# Shaping a minibinder against Sentan

The starting design is a 79-residue minibinder that rests two helices against its target, Sentan. The second helix supplies most of the contacts, lying along a largely hydrophobic, helical surface.

Target sequence: MCGCRASVPSTKHYSVNPAPTTRSPPAAAGMPKRIPIAKQLASIKALEKGSDLEKAFATAALVYNNSADPEGKLSKAETKSLLQTQFSRFIQGQENKPKYQEMISALDEEPEKKIDFEDFMISLVSLALLSDLLQEIKNVKSTK

Starting design: GPGSPAEIAAIDRLIRITESYLADAYAVVERNLAKVQAAPDPDRALSEQDQRDVQSAIYHIAMLSLLLYFLRRRKRRRQ

Structure prediction before any mutation:
């Protein structure tokens, strides 16, 4: 089973990403530009020998910039969608936890509001800290 | 203070699991980079499924690298 397609099957004739095929209404000249997939692949390969933080930061920046509008920003709604579609395995079992609900509630407030890369990165870190893998380590760290 | 042997072993196990998932994500990237490099038209080298797989792998690399940073930092602090 291909796990990278964990999202609910859809009858859509295109990917959930907004750019590759469009049956959408004509867009204004300000439609976000997507980073070409070849450039994305080359950038990730070039980071292979980097530190954990270099890979995490640069790859998250690539995701953010590929999804961002012409002003270089991503909406809260788009951020929520990315987290829920790409990290569903880490969210499973966490839906009733107050910190998850707080994170989602914050993204649901003013969903068209744009967030900068720093806030996007905070969202990723928050979700990682909620995951069962990292949550167990956090609980051990808090004992002294 | 140093962590117990059991705590260190648990962190090591999580590191190995995370490294394995990261290697799988990089394998997707490498496989599709090879397709792009071999194609006469790189813009048409990847199927829609390949593009979805690449997108997922890139997201996973971001998350797994961040997890590795925290796991390795925690191990260093416990030794």
């Amino acid at each position: 089973m291909c796990g990278c397609r964990a999202s609910v099957p859809s009858t859509k004739h295109y990917s959930v990403n907004p750019a590759p095929t469009t049956r959408s209404p004509p867009a204004a000249a300000g439609m976000p530009k997507r980073i070409p997939i070849a450039k994305q692949l080359a950038s990730i390969k070039a980071l292979e020998k980097g530190s954990d933080l270099e890979k995490a930061f640069a790859t998250a920046a690539l995701v953010y910039n590929n999804s961002a509008d012409p002003e270089g920003k991503l909406s809260k709604a788009e951020t929520k969608s990315l987290l829920q579609t790409q990290f569903s395995r880490f969210i499973q079992g966490q839906e009733n936890k107050p910190k998850y609900q707080e994170m989602i509630s914050a993204l649901d407030e003013e969903p068209e509001k744009k967030i900068d890369f720093e806030d996007f990165m905070i969202s990723l870190v928050s979700l990682a800290l909620l995951s069962d893998l990292l949550q167990e380590i956090k609980n051990v760290k808090s004992t002294k | 203070g140093p962590g117990s042997p059991a705590e260190i072993a648990a962190i090591d196990r999580l590191i190995r699991i995370t490294e394995s998932y990261l290697a799988d994500a990089y394998a997707v990237v490498e496989r599709n980079l090879a397709k792009v490099q071999a194609a006469p038209d790189p813009d048409r080298a990847l199927s829609e499924q390949d593009q979805r797989d690449v997108q997922s792998a890139i997201y996973h690399i971001a998350m797994l690298s961040l997890l590795l940073y925290f796991l390795r930092r925690r191990k260093r602090r416990r030794q």

All structures and binding outcomes here come from computation, not measurement. Each candidate makes one replacement in the running best binder, initially the starting design.

## 1. Ser65→Lys

Q: Ser65, on the second helix, sits against target Lys55 and Ala56. Is Ser65→Lys a help, a hindrance, or neither?

A: A large predicted hindrance. No reliable pose emerges, probably because lysine crowds a tight spot and brings positive charge near target Lys55.

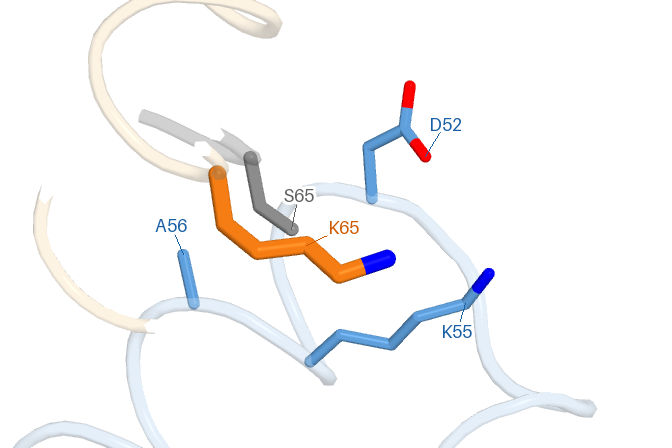
Ser65→Lys beside target Asp52, Lys55 and Ala56, with the old side chain gray, the new orange and target residues blue. These views use one predicted model apiece and draw its polar contacts as dashes; the text counts only contacts that most of the models share.

## 2. Leu68→Lys

Q: Leu68, on the second helix, touches target Asp52. Following Leu68→Lys, how does the candidate compare with the running best?

A: It is predicted to bind comparably, so leucine stays. Lysine forms a salt bridge with Asp52, but the pose shifts and binder Arg72 loses its packing there, perhaps cancelling the gain.

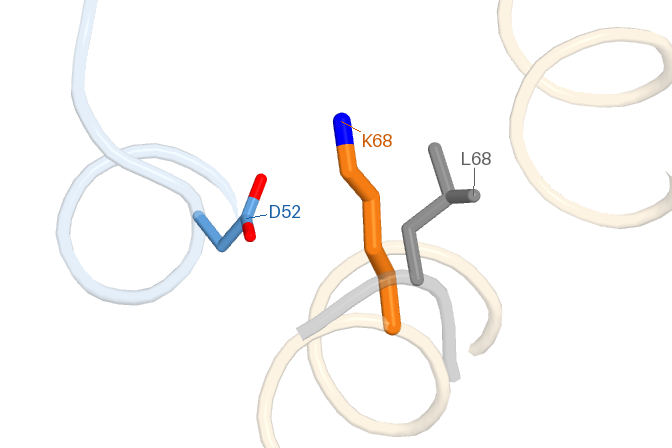
Leu68→Lys beside target Asp52.

## 3. Ile61→Leu

Q: Ile61, midway along the second helix, rests on target Thr59. What would you expect from Ile61→Leu?

A: Expect roughly unchanged binding. Leucine only grazes target Ile44 and Thr59, while new first-helix contacts may compensate. Isoleucine stays.

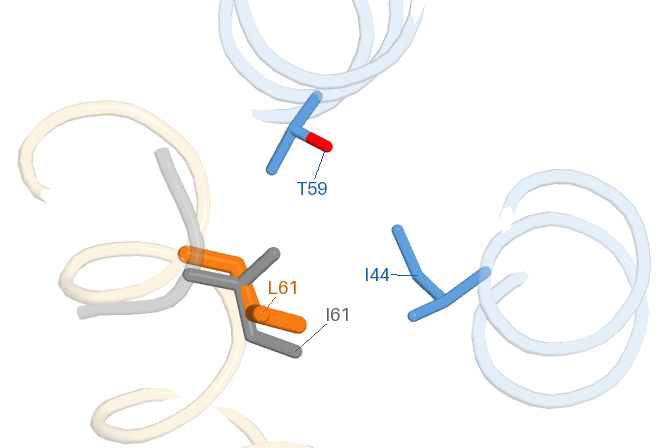
Ile61→Leu near target Ile44 and Thr59.

## 4. Val29→Leu

Q: Val29, on the first helix, meets target Leu41 and Ile44. What is your verdict on Val29→Leu?

A: A hindrance to predicted binding, with no dependable pose. Both side chains are hydrophobic, so leucine's extra length or different branching is the likely problem.

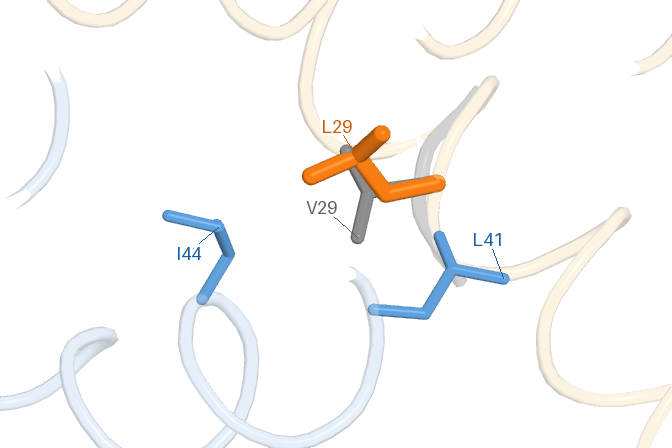
Val29→Leu beside target Leu41 and Ile44.

## 5. Leu67→Trp

Q: Leu67, on the second helix, contacts target Leu134. How does Leu67→Trp compare with the running best?

A: Modelled binding is similar, and leucine remains. The large ring lies against target Phe90, Ser131 and Asp132 instead, apparently an even trade.

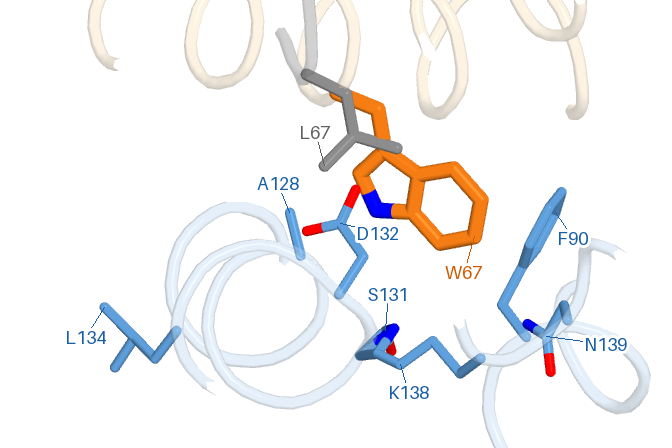
Leu67→Trp among target Phe90, Ser131, Asp132 and Leu134.

## 6. Met63→Lys

Q: Met63, on the second helix, nestles among target Phe87, Phe90, Leu127 and Ala128. What should Met63→Lys do?

A: Expect weaker binding. The binder cannot be placed with confidence, plausibly because burying a charge in this hydrophobic pocket is costly.

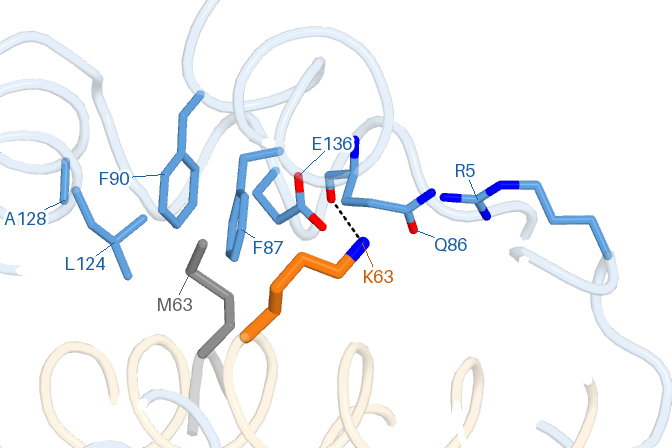
Met63→Lys with target Phe87, Phe90 and Ala128.

## 7. Gln49→Val

Q: Gln49, early in the second helix, has no consistent target contact. Does Gln49→Val help, hinder, or neither?

A: Neither, by prediction. Valine finds no lasting partner either, which probably explains the indifference. Glutamine stays.

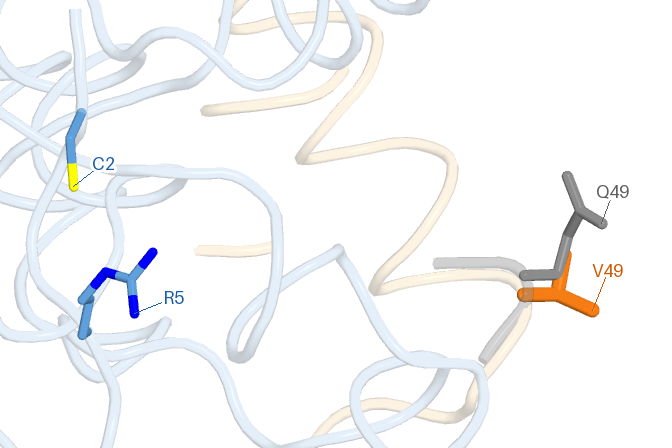
Gln49→Val with target Cys2 and Arg5.

## 8. Met63→Leu

Q: Return to Met63, in its pocket of target Phe87, Phe90, Leu127 and Ala128. Following Met63→Leu, how does binding compare?

A: The candidate is predicted to bind better and becomes the running best. The pose shifts, yet leucine touches the same residues, so the contacts alone do not explain the gain. Its less flexible side chain may settle more readily.

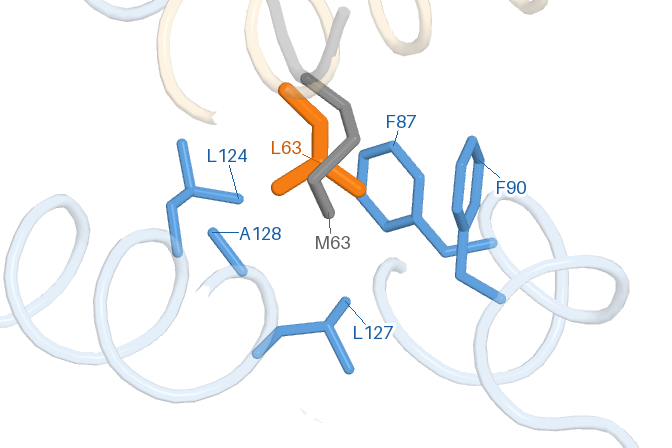
Met63→Leu among target Phe87, Phe90, Leu127 and Ala128.

## 9. Leu66→Arg

Q: Leu66, on the second helix, lies against target Ala56, Met121, Leu124 and Val125. What would you expect from Leu66→Arg?

A: Expect much weaker binding. No convincing pose remains, presumably because these nonpolar neighbours offer nothing to balance arginine's charge.

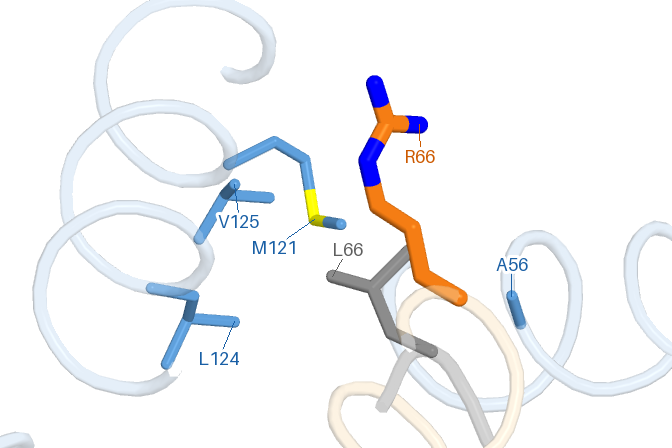
Leu66→Arg among target Ala56, Met121, Leu124 and Val125.

## 10. Tyr69→His

Q: Tyr69, late in the second helix, leans on target Leu53. Your verdict on Tyr69→His?

A: A predicted hindrance. Histidine still reaches Leu53, so no lost partner accounts for it. A smaller, more polar ring may cover that leucine less well.

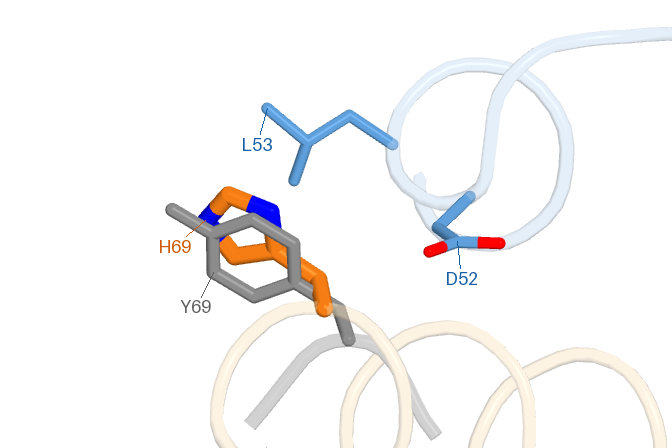
Tyr69→His beside target Asp52 and Leu53.

## 11. Ala62→Lys

Q: Ala62, on the second helix, faces target Thr59 and Ala60. How does Ala62→Lys fare against the running best?

A: Computed binding is far worse, and the pose is uncertain. The helices probably approach too closely here to admit a long, charged side chain.

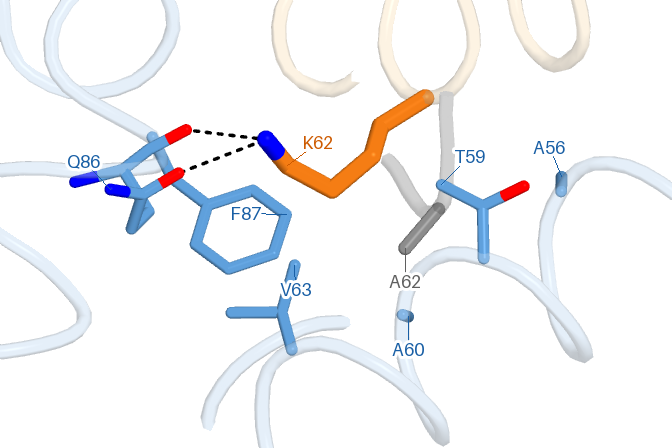
Ala62→Lys with target Thr59, Ala60 and Val63.

## 12. Leu66→Ser

Q: Leu66 still contacts target Ala56, Met121, Leu124 and Val125. What do you anticipate from Leu66→Ser?

A: Expect far weaker binding. Serine merely brushes Ala56, and binder Ser56 loses its hydrogen bond to target Gln86. Together with the arginine result, this suggests that the site needs hydrophobic bulk.

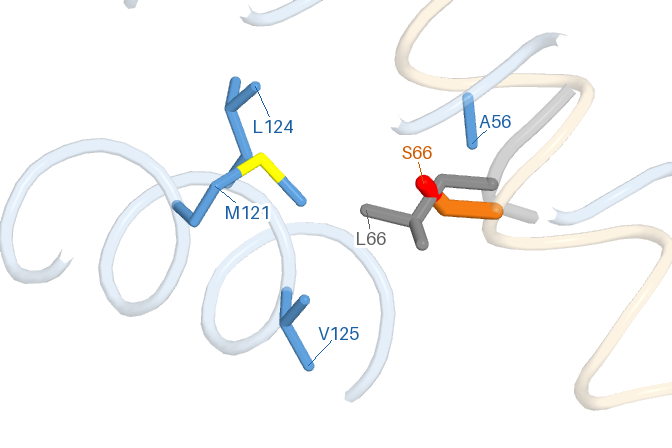
Leu66→Ser among target Ala56, Met121, Leu124 and Val125.

## 13. Arg13→Leu

Q: Arg13, on the first helix, forms a salt bridge with target Glu136. Is Arg13→Leu a help, a hindrance, or neither?

A: A hindrance, as modelled. Leucine holds no regular target contact, and losing the charge pair seems to outweigh packing gained by binder Glu30 and Leu67.

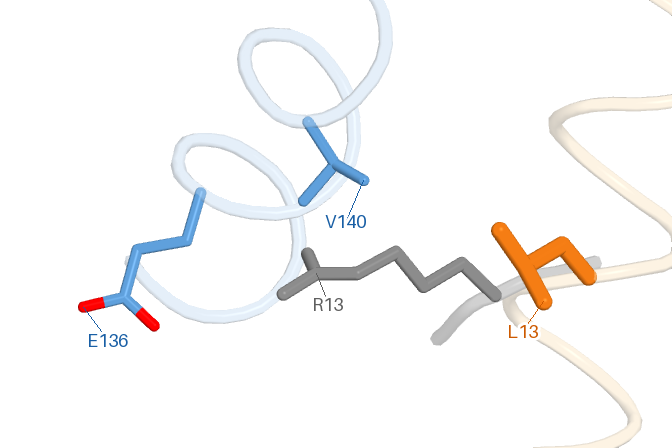
Arg13→Leu near target Glu136 and Val140.

## 14. Ile58→Phe

Q: Ile58, on the second helix, touches target Ile44 and Leu62. Following Ile58→Phe, how does the candidate compare?

A: Predicted binding improves, making this the running best. Phenylalanine keeps both partners and adds target Gln40, Leu41 and Val63. The ring probably fills a broad hollow more completely, outweighing contacts lost elsewhere with target Ile37 and Asp52.

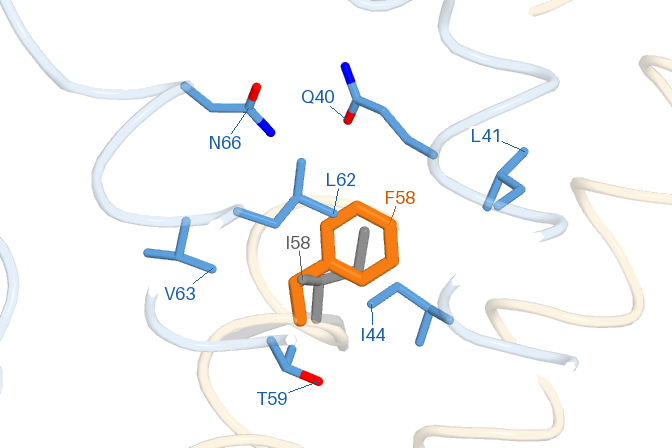
Ile58→Phe among target Gln40, Leu41, Ile44, Leu62 and Val63.

## 15. Glu30→Asp

Q: Glu30, on the first helix, now rests against target Lys45. What would you expect from Glu30→Asp?

A: Expect about the same binding, so glutamate stays. In a shifted pose, aspartate forms a salt bridge with Lys45 but also sits near target Glu48, where repulsion may offset the attraction.

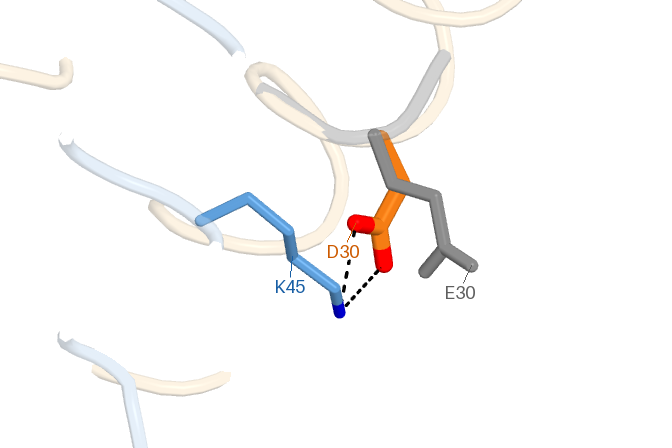
Glu30→Asp beside target Lys45, with the old binder overlaid on the new pose.

## 16. Leu33→Tyr

Q: Leu33, on the first helix, meets target Leu41, Ala42 and Lys45. Does Leu33→Tyr help, hinder, or neither?

A: Neither, really, in the prediction. Tyrosine keeps the same partners, suggesting room for a ring but little reward. Leucine remains.

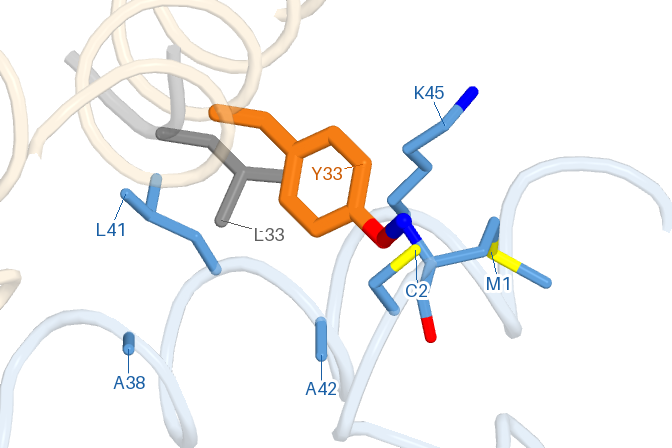
Leu33→Tyr with target Leu41, Ala42 and Lys45.

## 17. Glu7→Asp

Q: Glu7, early in the first helix, just skims target Val140. How does Glu7→Asp compare with the running best?

A: Computed binding is comparable, and glutamate is kept. Aspartate preserves both the charge and the faint contact, so probably little changes.

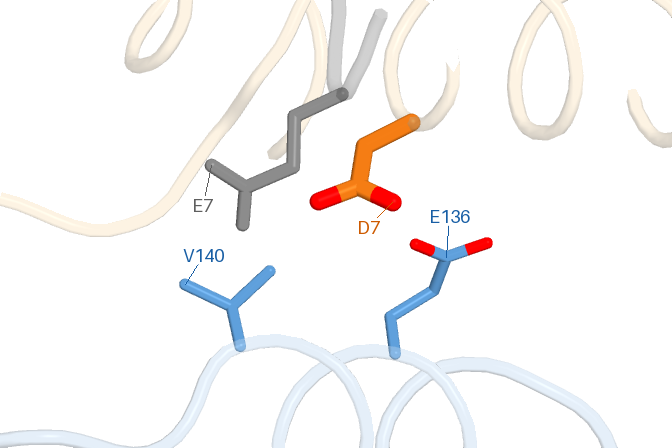
Glu7→Asp near target Glu136 and Val140.

## 18. Leu67→Ile

Q: In the running best, Leu67 lies against target Asp132. What would you expect from Leu67→Ile?

A: Expect stronger binding; this replacement is kept. Isoleucine meets target Ala128, Ser131, Leu133 and Leu134, while the first helix gains contacts with target Leu133, Ile137 and Val140. Since tryptophan makes little difference in the starting design, shape seems to matter more than size.

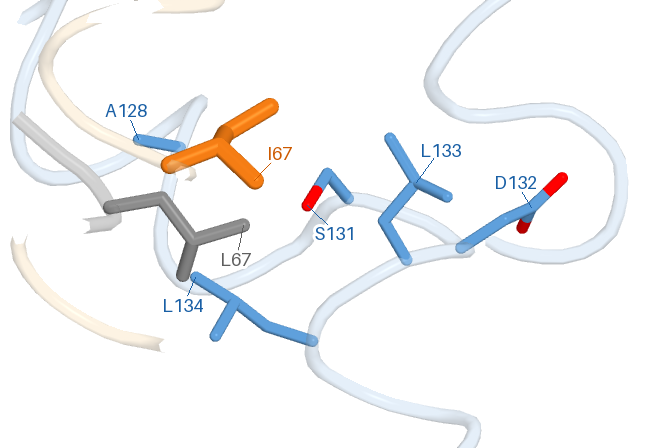
Leu67→Ile among target Ala128, Ser131, Asp132, Leu133 and Leu134.

## What Sentan wants from a binder

The best design carries Met63→Leu, Ile58→Phe and Leu67→Ile, and is predicted to bind far better than the start.

Final design: GPGSPAEIAAIDRLIRITESYLADAYAVVERNLAKVQAAPDPDRALSEQDQRDVQSAFYHIALLSLILYFLRRRKRRRQ

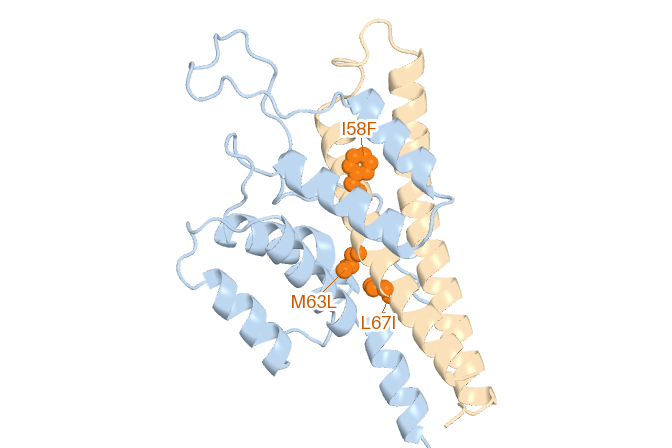
The final complex, with Sentan pale blue, the binder pale orange and side chains that differ from the start as orange spheres.

The predictions favor a closely fitted hydrophobic face on the binder's second helix: phenylalanine at 58, leucine at 63 and 66, isoleucine at 67, and tyrosine over histidine at 69. Between these, they favor keeping Ala62 and Ser65 small. On the first helix, they prefer compact Val29 and charged Arg13, which can pair with target Glu136.

Avoid long, positively charged side chains at 62, 63, 65 and 66, and a small polar one at 66. Added salt bridges at 30 and 68 bring no clear predicted benefit; the gains come from matching hydrophobic shapes to Sentan's surface.